The target is a DUF1987 domain-containing protein from Bacteria, and the binder is a nanobody, with each chain numbered straight through from its first residue.

Target: MEPIHREATTSTPTIHFDPVQHVLQISGESYPENAIAYYAPLIDALSTYLGEPAANLTIKLNVRYLNTSSVKSLMDIFDIADEAHRRGQTVEVYWYHDIDDDRSLQIAEEFSEDLTLPFHTEALSNGNTV

Starting binder: QVQLQESGGGLEQPGGSLRLSCATSGVGVIIIAMGWYRQAPGKQRELVATFYGDDPAKYADFVEGRFTISRDNAKNTVYLQMNGLRPEDTAVYYCHALIAPEGSMVAYEYWGQGTQVTVSS

Every structure here is computed, and so is every gain or loss in binding: a model scores predicted interfaces, and nothing has been measured.

In the starting binder, I32 in CDR1 touches the target's Y31 and Y65, and Y108 in CDR3 rests against the target's T68. If we introduced I32->V together with Y108->F, should we expect the binder to improve? No, a decline is predicted, so the starting binder remains the best design so far. The model finds no reliable placement for this mutant, so its new contacts can't be read. Both mutations trim the side chain, one by a carbon and the other by a hydroxyl, and either loss may matter.

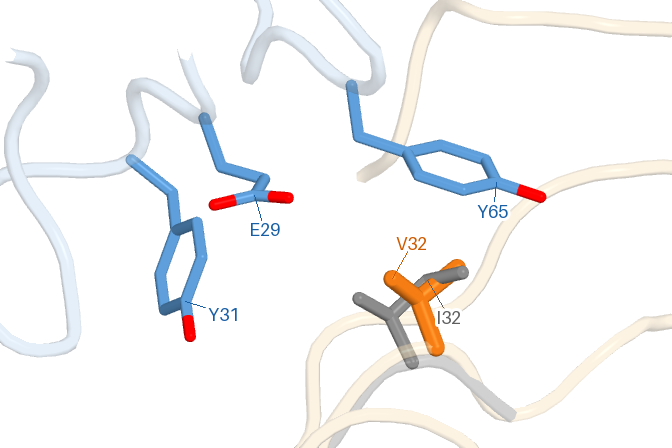
The I32->V mutation beside the target's E29, Y31 and Y65, with the old side chain in gray, the new one in orange and the target's residues in blue. Only one of the repeated predictions is pictured each time, with dashes for its possible hydrogen bonds; the description keeps to bonds found in a majority of the models.

L98 in CDR3 lies against the target's Y31, while Y108 still contacts T68. Relative to the best design so far, would L98->V plus Y108->L be expected to raise or lower binding to the target? Lower it, most likely, and by a large margin; the mutant is dropped. Again no trustworthy pose emerges. Both replacements are smaller than the originals, and Y108 also gives up its aromatic ring, so lost contact surface is a fair guess, though the two effects can't be separated.

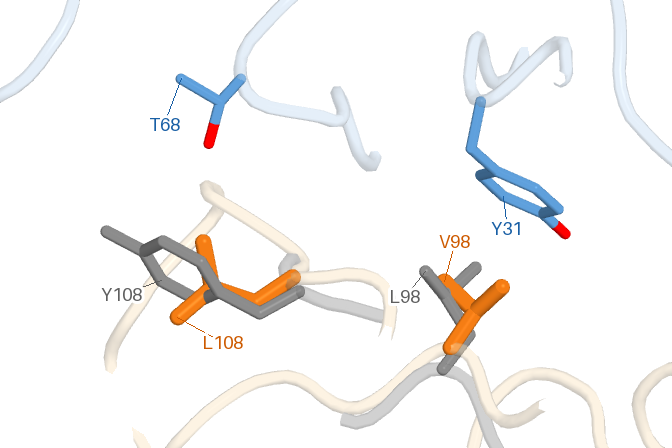
The L98->V and Y108->L mutations, shown with the target's Y31 and T68.

M105, in CDR3, reaches the target's V63, R64, R103, S104 and I107, and its backbone hydrogen-bonds with the backbone of L66. Would M105->I hurt how this binder sticks to the target? No, it should help, according to the model, and this mutant becomes the best design so far. I105 keeps all of those contacts and adds Y65 and L66. Next to it, V106 trades T68 for the target's V71 and I107. Isoleucine is branched and nonpolar, which probably suits a patch that includes V63, L66 and I107.

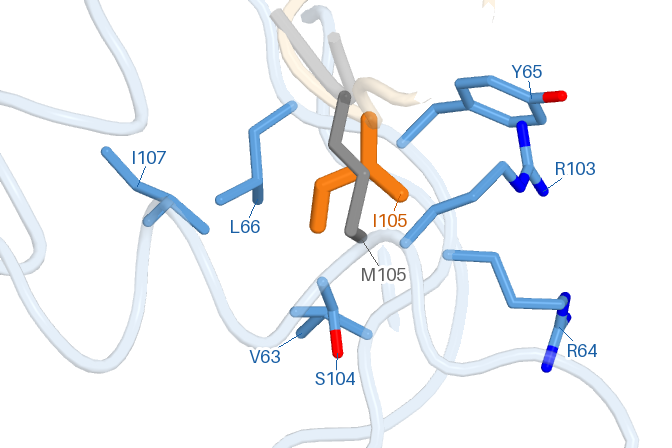
The M105->I mutation among the target's V63, R64, Y65, L66, R103, S104 and I107.

Two CDR1 residues come next: I30, which touches the target's Y65, and I32, which touches Y31 and Y65. Identify the impact of I30->R with I32->L on the binding strength of this binder. Predicted binding strength increases, and the pair is carried forward. Both new side chains keep the old contacts. The gains appear elsewhere: Y52 hydrogen-bonds to the target's E33, D55 does so to T10, and L98 meets N67, while I105 lets go of V63. The contacts don't show which mutation deserves the credit.

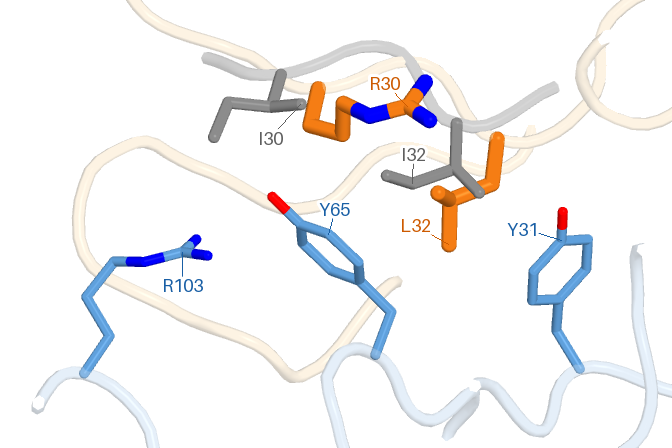
The I30->R and I32->L mutations, drawn with the target's Y31, Y65 and R103.

L32 now touches Y31 and Y65, and S104 in CDR3 uses its backbone to hydrogen-bond to the target's R103. What verdict would you give L32->M plus S104->R for binding the target? Unfavourable; predicted binding drops sharply, and the best design so far stands. M32 holds both tyrosines, but R104 only brushes Y65 and R103, and the hydrogen bond is gone. New salt bridges, from R30 to E29 and from K58 to E33, don't rescue the mutant. One likely problem is the placing of a positive side chain beside the target's positive R103.

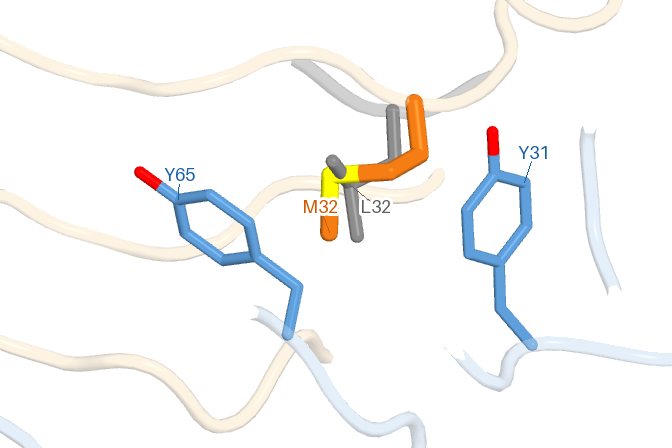
The L32->M mutation next to the target's Y31 and Y65.

D55 in CDR2 touches the target's T10 and hydrogen-bonds to it; S104 makes its backbone hydrogen bond to R103. Before D55->E and S104->G go on the order sheet, do they hurt binding to the target? Yes, binding is predicted to suffer badly, and this mutant goes no further. E55 preserves both links to T10. G104, however, has only marginal contact with Y65 and R103, I105 loses Y65, and A107 loses a backbone hydrogen bond with T68. Glycine's flexibility may loosen the loop, but the pairing leaves that unproven.

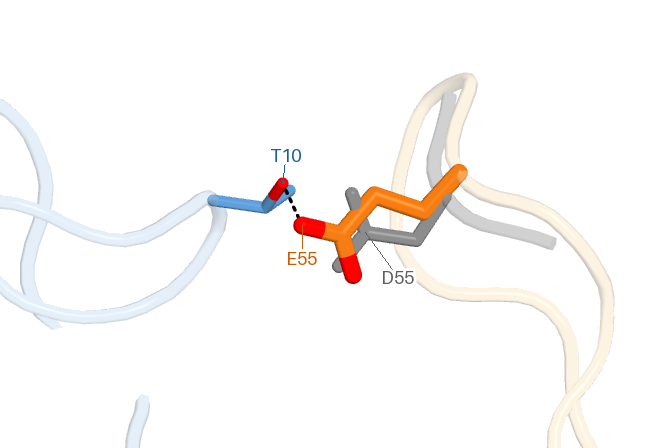
The D55->E mutation at the target's T10.

L32 contacts Y31 and Y65, and I105 covers R64, Y65, L66, R103, S104 and I107 while its backbone pairs with L66. If we introduced L32->K and I105->M, should we expect the binder to improve? No, expect a steep decline in the model, with no change to the best design so far. K32 gains a salt bridge with the target's E29 and keeps the tyrosines. M105 recovers V63 but gives up Y65 and L66, and the hydrogen bonds from Y52 to E33 and from D55 to T10 vanish, as does L98's contact with N67. The new charge pair apparently doesn't repay those losses.

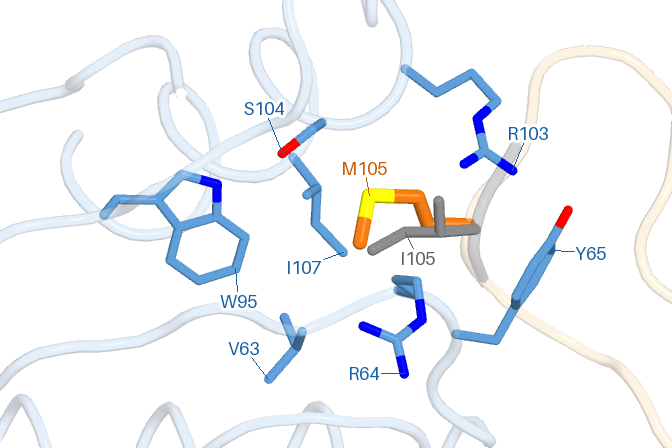
The I105->M mutation, with the target's V63, R64, Y65, W95, R103, S104 and I107.

R30 lies against the target's Y65. Relative to the best design so far, would R30->E on its own be expected to raise or lower binding to the target? Lower it, most likely, and by a lot, so R30 stays. The model offers no dependable pose for the mutant. A reasonable inference is charge: the target's acidic E29 is close by, and a negative side chain would tend to be repelled where a positive one is welcome.

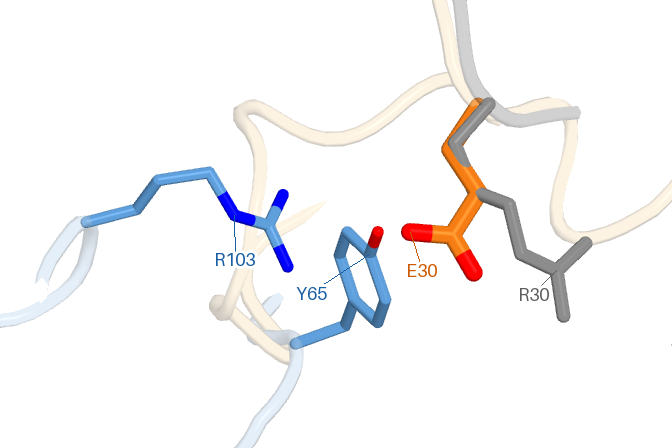
The R30->E mutation, laid onto the earlier design's pose, near the target's Y65 and R103.

L32, touching Y31 and Y65, and D55, touching and hydrogen-bonding to T10, now change together. Would L32->K with D55->E hurt how this binder sticks to the target? Yes, it's predicted to hurt, and the mutant is left behind. K32 again forms a salt bridge with E29 and keeps both tyrosines. E55 still touches T10 but loses the hydrogen bond, Y52 loses its own to E33, and L98 loses N67. The extra length of glutamate may spoil the fit at T10, though K32 could equally be to blame.

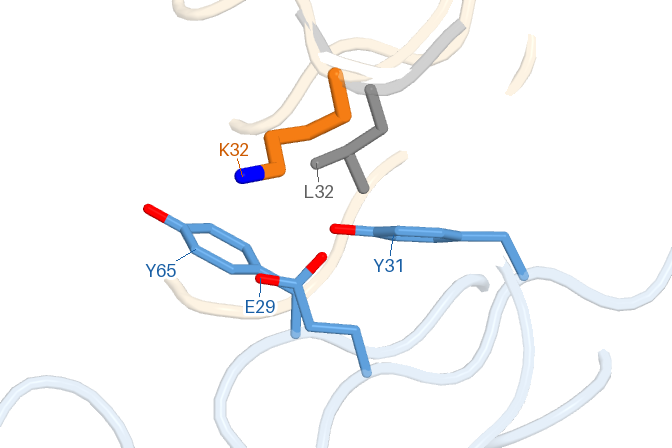
The L32->K mutation near the target's E29, Y31 and Y65.

A107 in CDR3 works through its backbone, which hydrogen-bonds with the backbones of the target's L66 and T68. Identify the impact of A107->G on the binding strength of this binder. Predicted binding strength decreases, and the drop is large; A107 is retained. No confident placement is available for G107. As the only mutation here, it carries the whole effect, and glycine's greater flexibility may make that backbone pairing harder to hold.

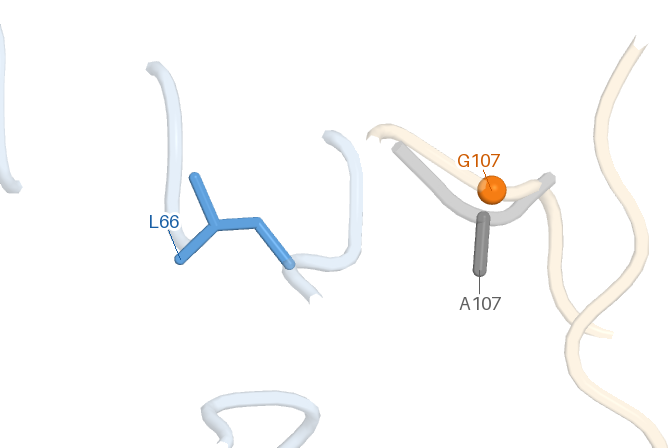
The A107->G mutation at the target's L66.

Y52 in CDR2 touches Y31 and E33 and hydrogen-bonds to E33; L98 touches Y31 and N67. What verdict would you give Y52->R plus L98->E for binding the target? Favourable; predicted binding goes up, and this mutant becomes the best design so far. R52 contacts S11, Y31 and E33, and its side chain hydrogen-bonds to the backbone of Y31. E98 hydrogen-bonds to N67. Salt bridges also appear between R30 and E29 and between K58 and E33. Positive charge probably suits this acidic side of the target, though the two mutations share the credit.

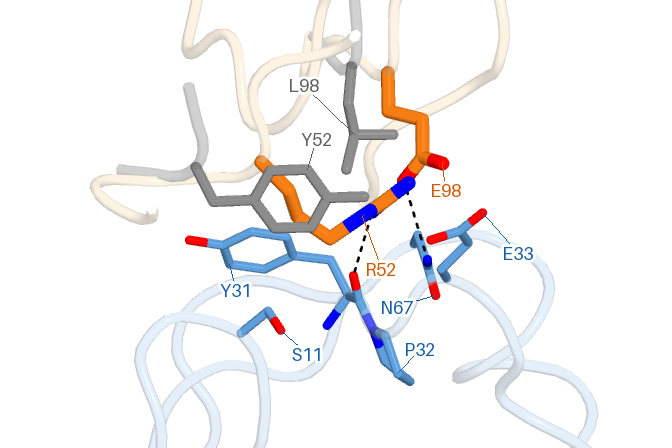
The Y52->R and L98->E mutations with the target's S11, Y31, P32, E33 and N67.

R30 now has its salt bridge with E29 as well as contact with Y65, and R52 holds S11, Y31 and E33 plus the backbone of Y31. Before R30->K and R52->H go on the order sheet, do they hurt binding to the target? Yes, the model expects binding to suffer, and both arginines stay. K30 keeps Y65 but not the salt bridge. H52 keeps the hydrogen bond and meets Y31, P32 and E33, but misses S11. D54 picks up T10 as D55 loses it. Losing the charge pair at E29 is a plausible cost.

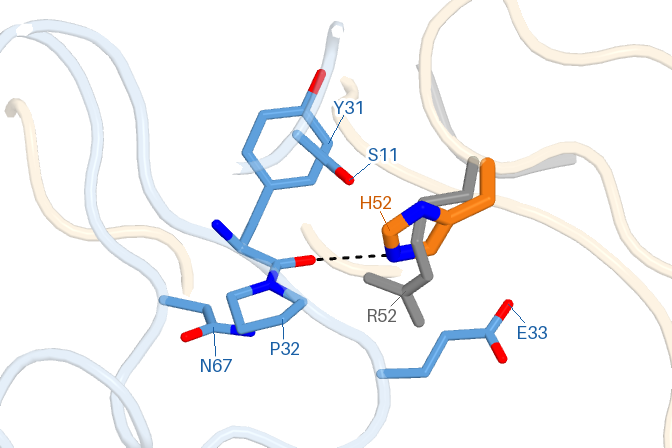
The R52->H mutation beside the target's S11, Y31, P32, E33 and N67.

I105 currently covers R64, Y65, R103, S104 and I107, with its backbone paired to L66. If we introduced I105->P alone, should we expect the binder to improve? No, expect a pronounced decline by the model's reckoning; the isoleucine stays. P105 keeps the backbone hydrogen bond with L66, yet its side chain reaches only R103 and I107, and D55 no longer rests on T10. Proline's smaller side chain probably leaves too much of the patch uncovered.

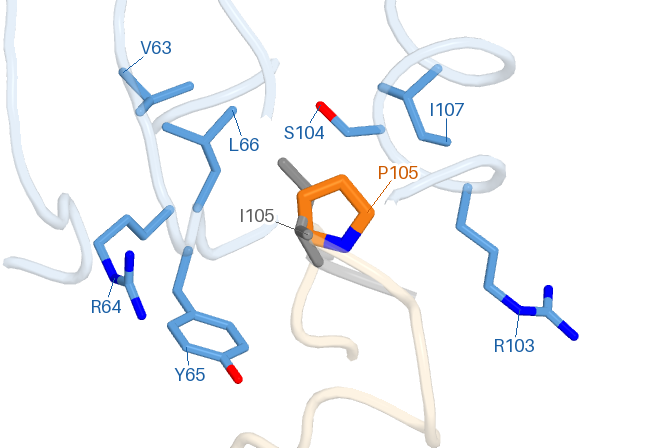
The I105->P mutation among the target's V63, R64, Y65, L66, R103, S104 and I107.

R52 touches S11, Y31 and E33 and hydrogen-bonds to the backbone of Y31. Relative to the best design so far, would R52->M be expected to raise or lower binding to the target? Lower it, most likely, so the mutant is not adopted. M52 still meets S11 and Y31, but it loses E33 and the hydrogen bond. Methionine is uncharged, so it can't offer the acidic E33 what arginine can.

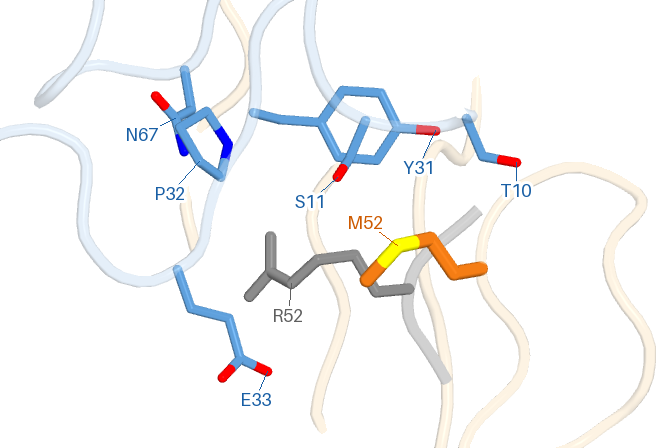
The R52->M mutation near the target's T10, S11, Y31, P32, E33 and N67.

A107 pairs its backbone with L66 and T68. Would a larger side chain, A107->L, hurt how this binder sticks to the target? Yes, it's predicted to hurt severely, and the alanine is kept. L107 gains contact with Y31, L66 and N67, but its backbone hydrogen bond with T68 disappears. I105 gains L66, while L32 loses Y65 and R52 loses S11 and Y31. The added bulk seems to disturb its neighbours more than its own contacts repay.

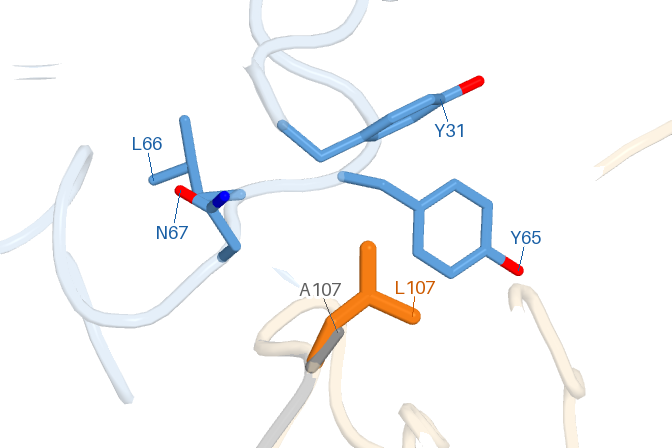
The A107->L mutation with the target's Y31, Y65, L66 and N67.

R52 keeps its hold on S11, Y31 and E33, while G103 in CDR3 is only marginally in contact with the target's R103. Identify the impact of R52->K plus G103->A on the binding strength of this binder. Predicted binding strength decreases heavily, and neither mutation is kept. K52 retains S11 and Y31 but loses E33 and the hydrogen bond; A103 is as peripheral as G103 was. K58's salt bridge with E33 and E98's hydrogen bond to N67 also go. Positive charge alone may not be enough at 52, although G103->A could contribute.

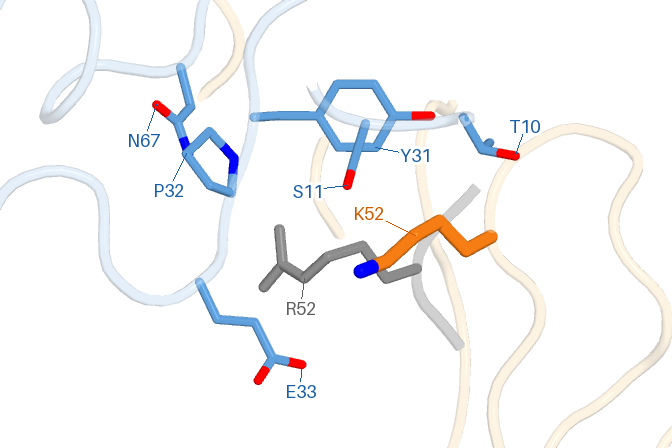
The R52->K mutation beside the target's T10, S11, Y31, P32, E33 and N67.

E98 hydrogen-bonds to the target's N67, and G103 sits at the fringe near R103. What verdict would you give E98->P plus G103->E for binding the target? Unfavourable; predicted binding falls steeply, and the best design so far is unchanged. P98 merely grazes Y31, and E103 makes only slight contact with the target's R103 and Q106. S104 and E109 gain hydrogen bonds to R103 and N67, and A107 touches N67, without rescuing the mutant. Proline's side chain can't replace glutamate's hydrogen bond, which may explain part of the loss.

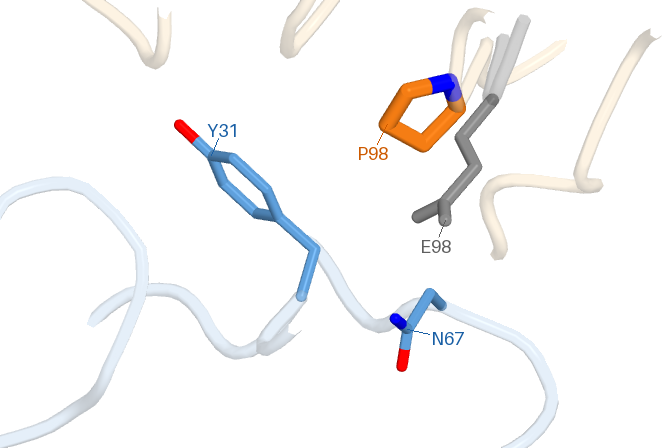
The E98->P mutation near the target's Y31 and N67.

R52 again starts with S11, Y31, E33 and the backbone of Y31, and A107 with its backbone links to L66 and T68. Before R52->W and A107->L go on the order sheet, do they hurt binding to the target? Yes, a large loss is predicted, and the mutant is rejected. W52 touches only Y31. L107 gains Y31, L66 and N67 but again loses T68; I105 gains V63 and L66, L32 loses Y65, and D55 loses T10 altogether. A107->L was heavily damaging by itself, so it probably accounts for much of this.

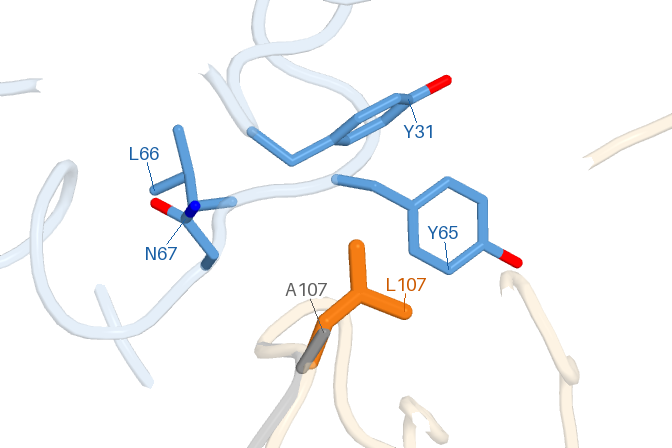
The A107->L mutation, shown with the target's Y31, Y65, L66 and N67.

The overall best is therefore the mutant carrying I30->R, I32->L, Y52->R, L98->E and M105->I, predicted to bind far better than the starting binder.

Final binder: QVQLQESGGGLEQPGGSLRLSCATSGVGVRILAMGWYRQAPGKQRELVATFRGDDPAKYADFVEGRFTISRDNAKNTVYLQMNGLRPEDTAVYYCHAEIAPEGSIVAYEYWGQGTQVTVSS

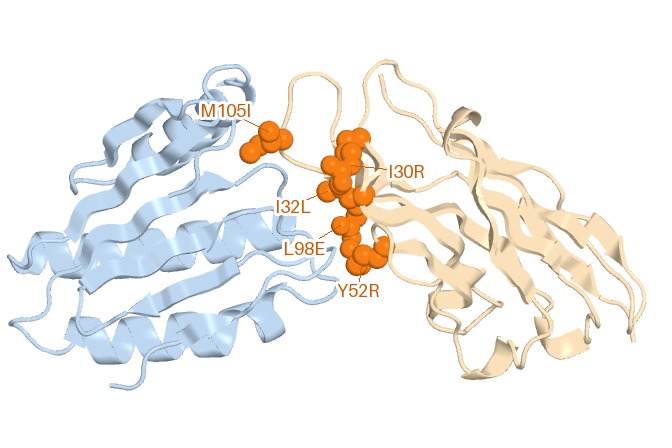
The whole final complex, with the target in pale blue, the binder in pale orange and the side chains that differ from the start as orange spheres.

So what does this target want from a binder? The predictions favor a CDR3 centred on position 105, where a branched, nonpolar isoleucine beats methionine and proline. Position 107 calls for a small residue, but not glycine: alanine outdoes both glycine and leucine in single mutations. Around the target's acidic E29 and E33, they favor arginine at 30 and 52. A negative charge at 30 is clearly disfavored, and at 52 methionine loses on its own, while lysine, histidine and tryptophan lose only in company.

Other lessons are softer, because the mutations came in pairs. Leucine at 32 looks best against Y31 and Y65, glutamate at 98 suits N67, and aspartate at 55 and tyrosine at 108 are worth keeping. Changes at 103 and 104 always accompany losses, but their own share is unresolved. Above all, avoid judging a mutation by the contacts it adds: several mutants here gain salt bridges or hydrogen bonds and are still predicted to bind worse.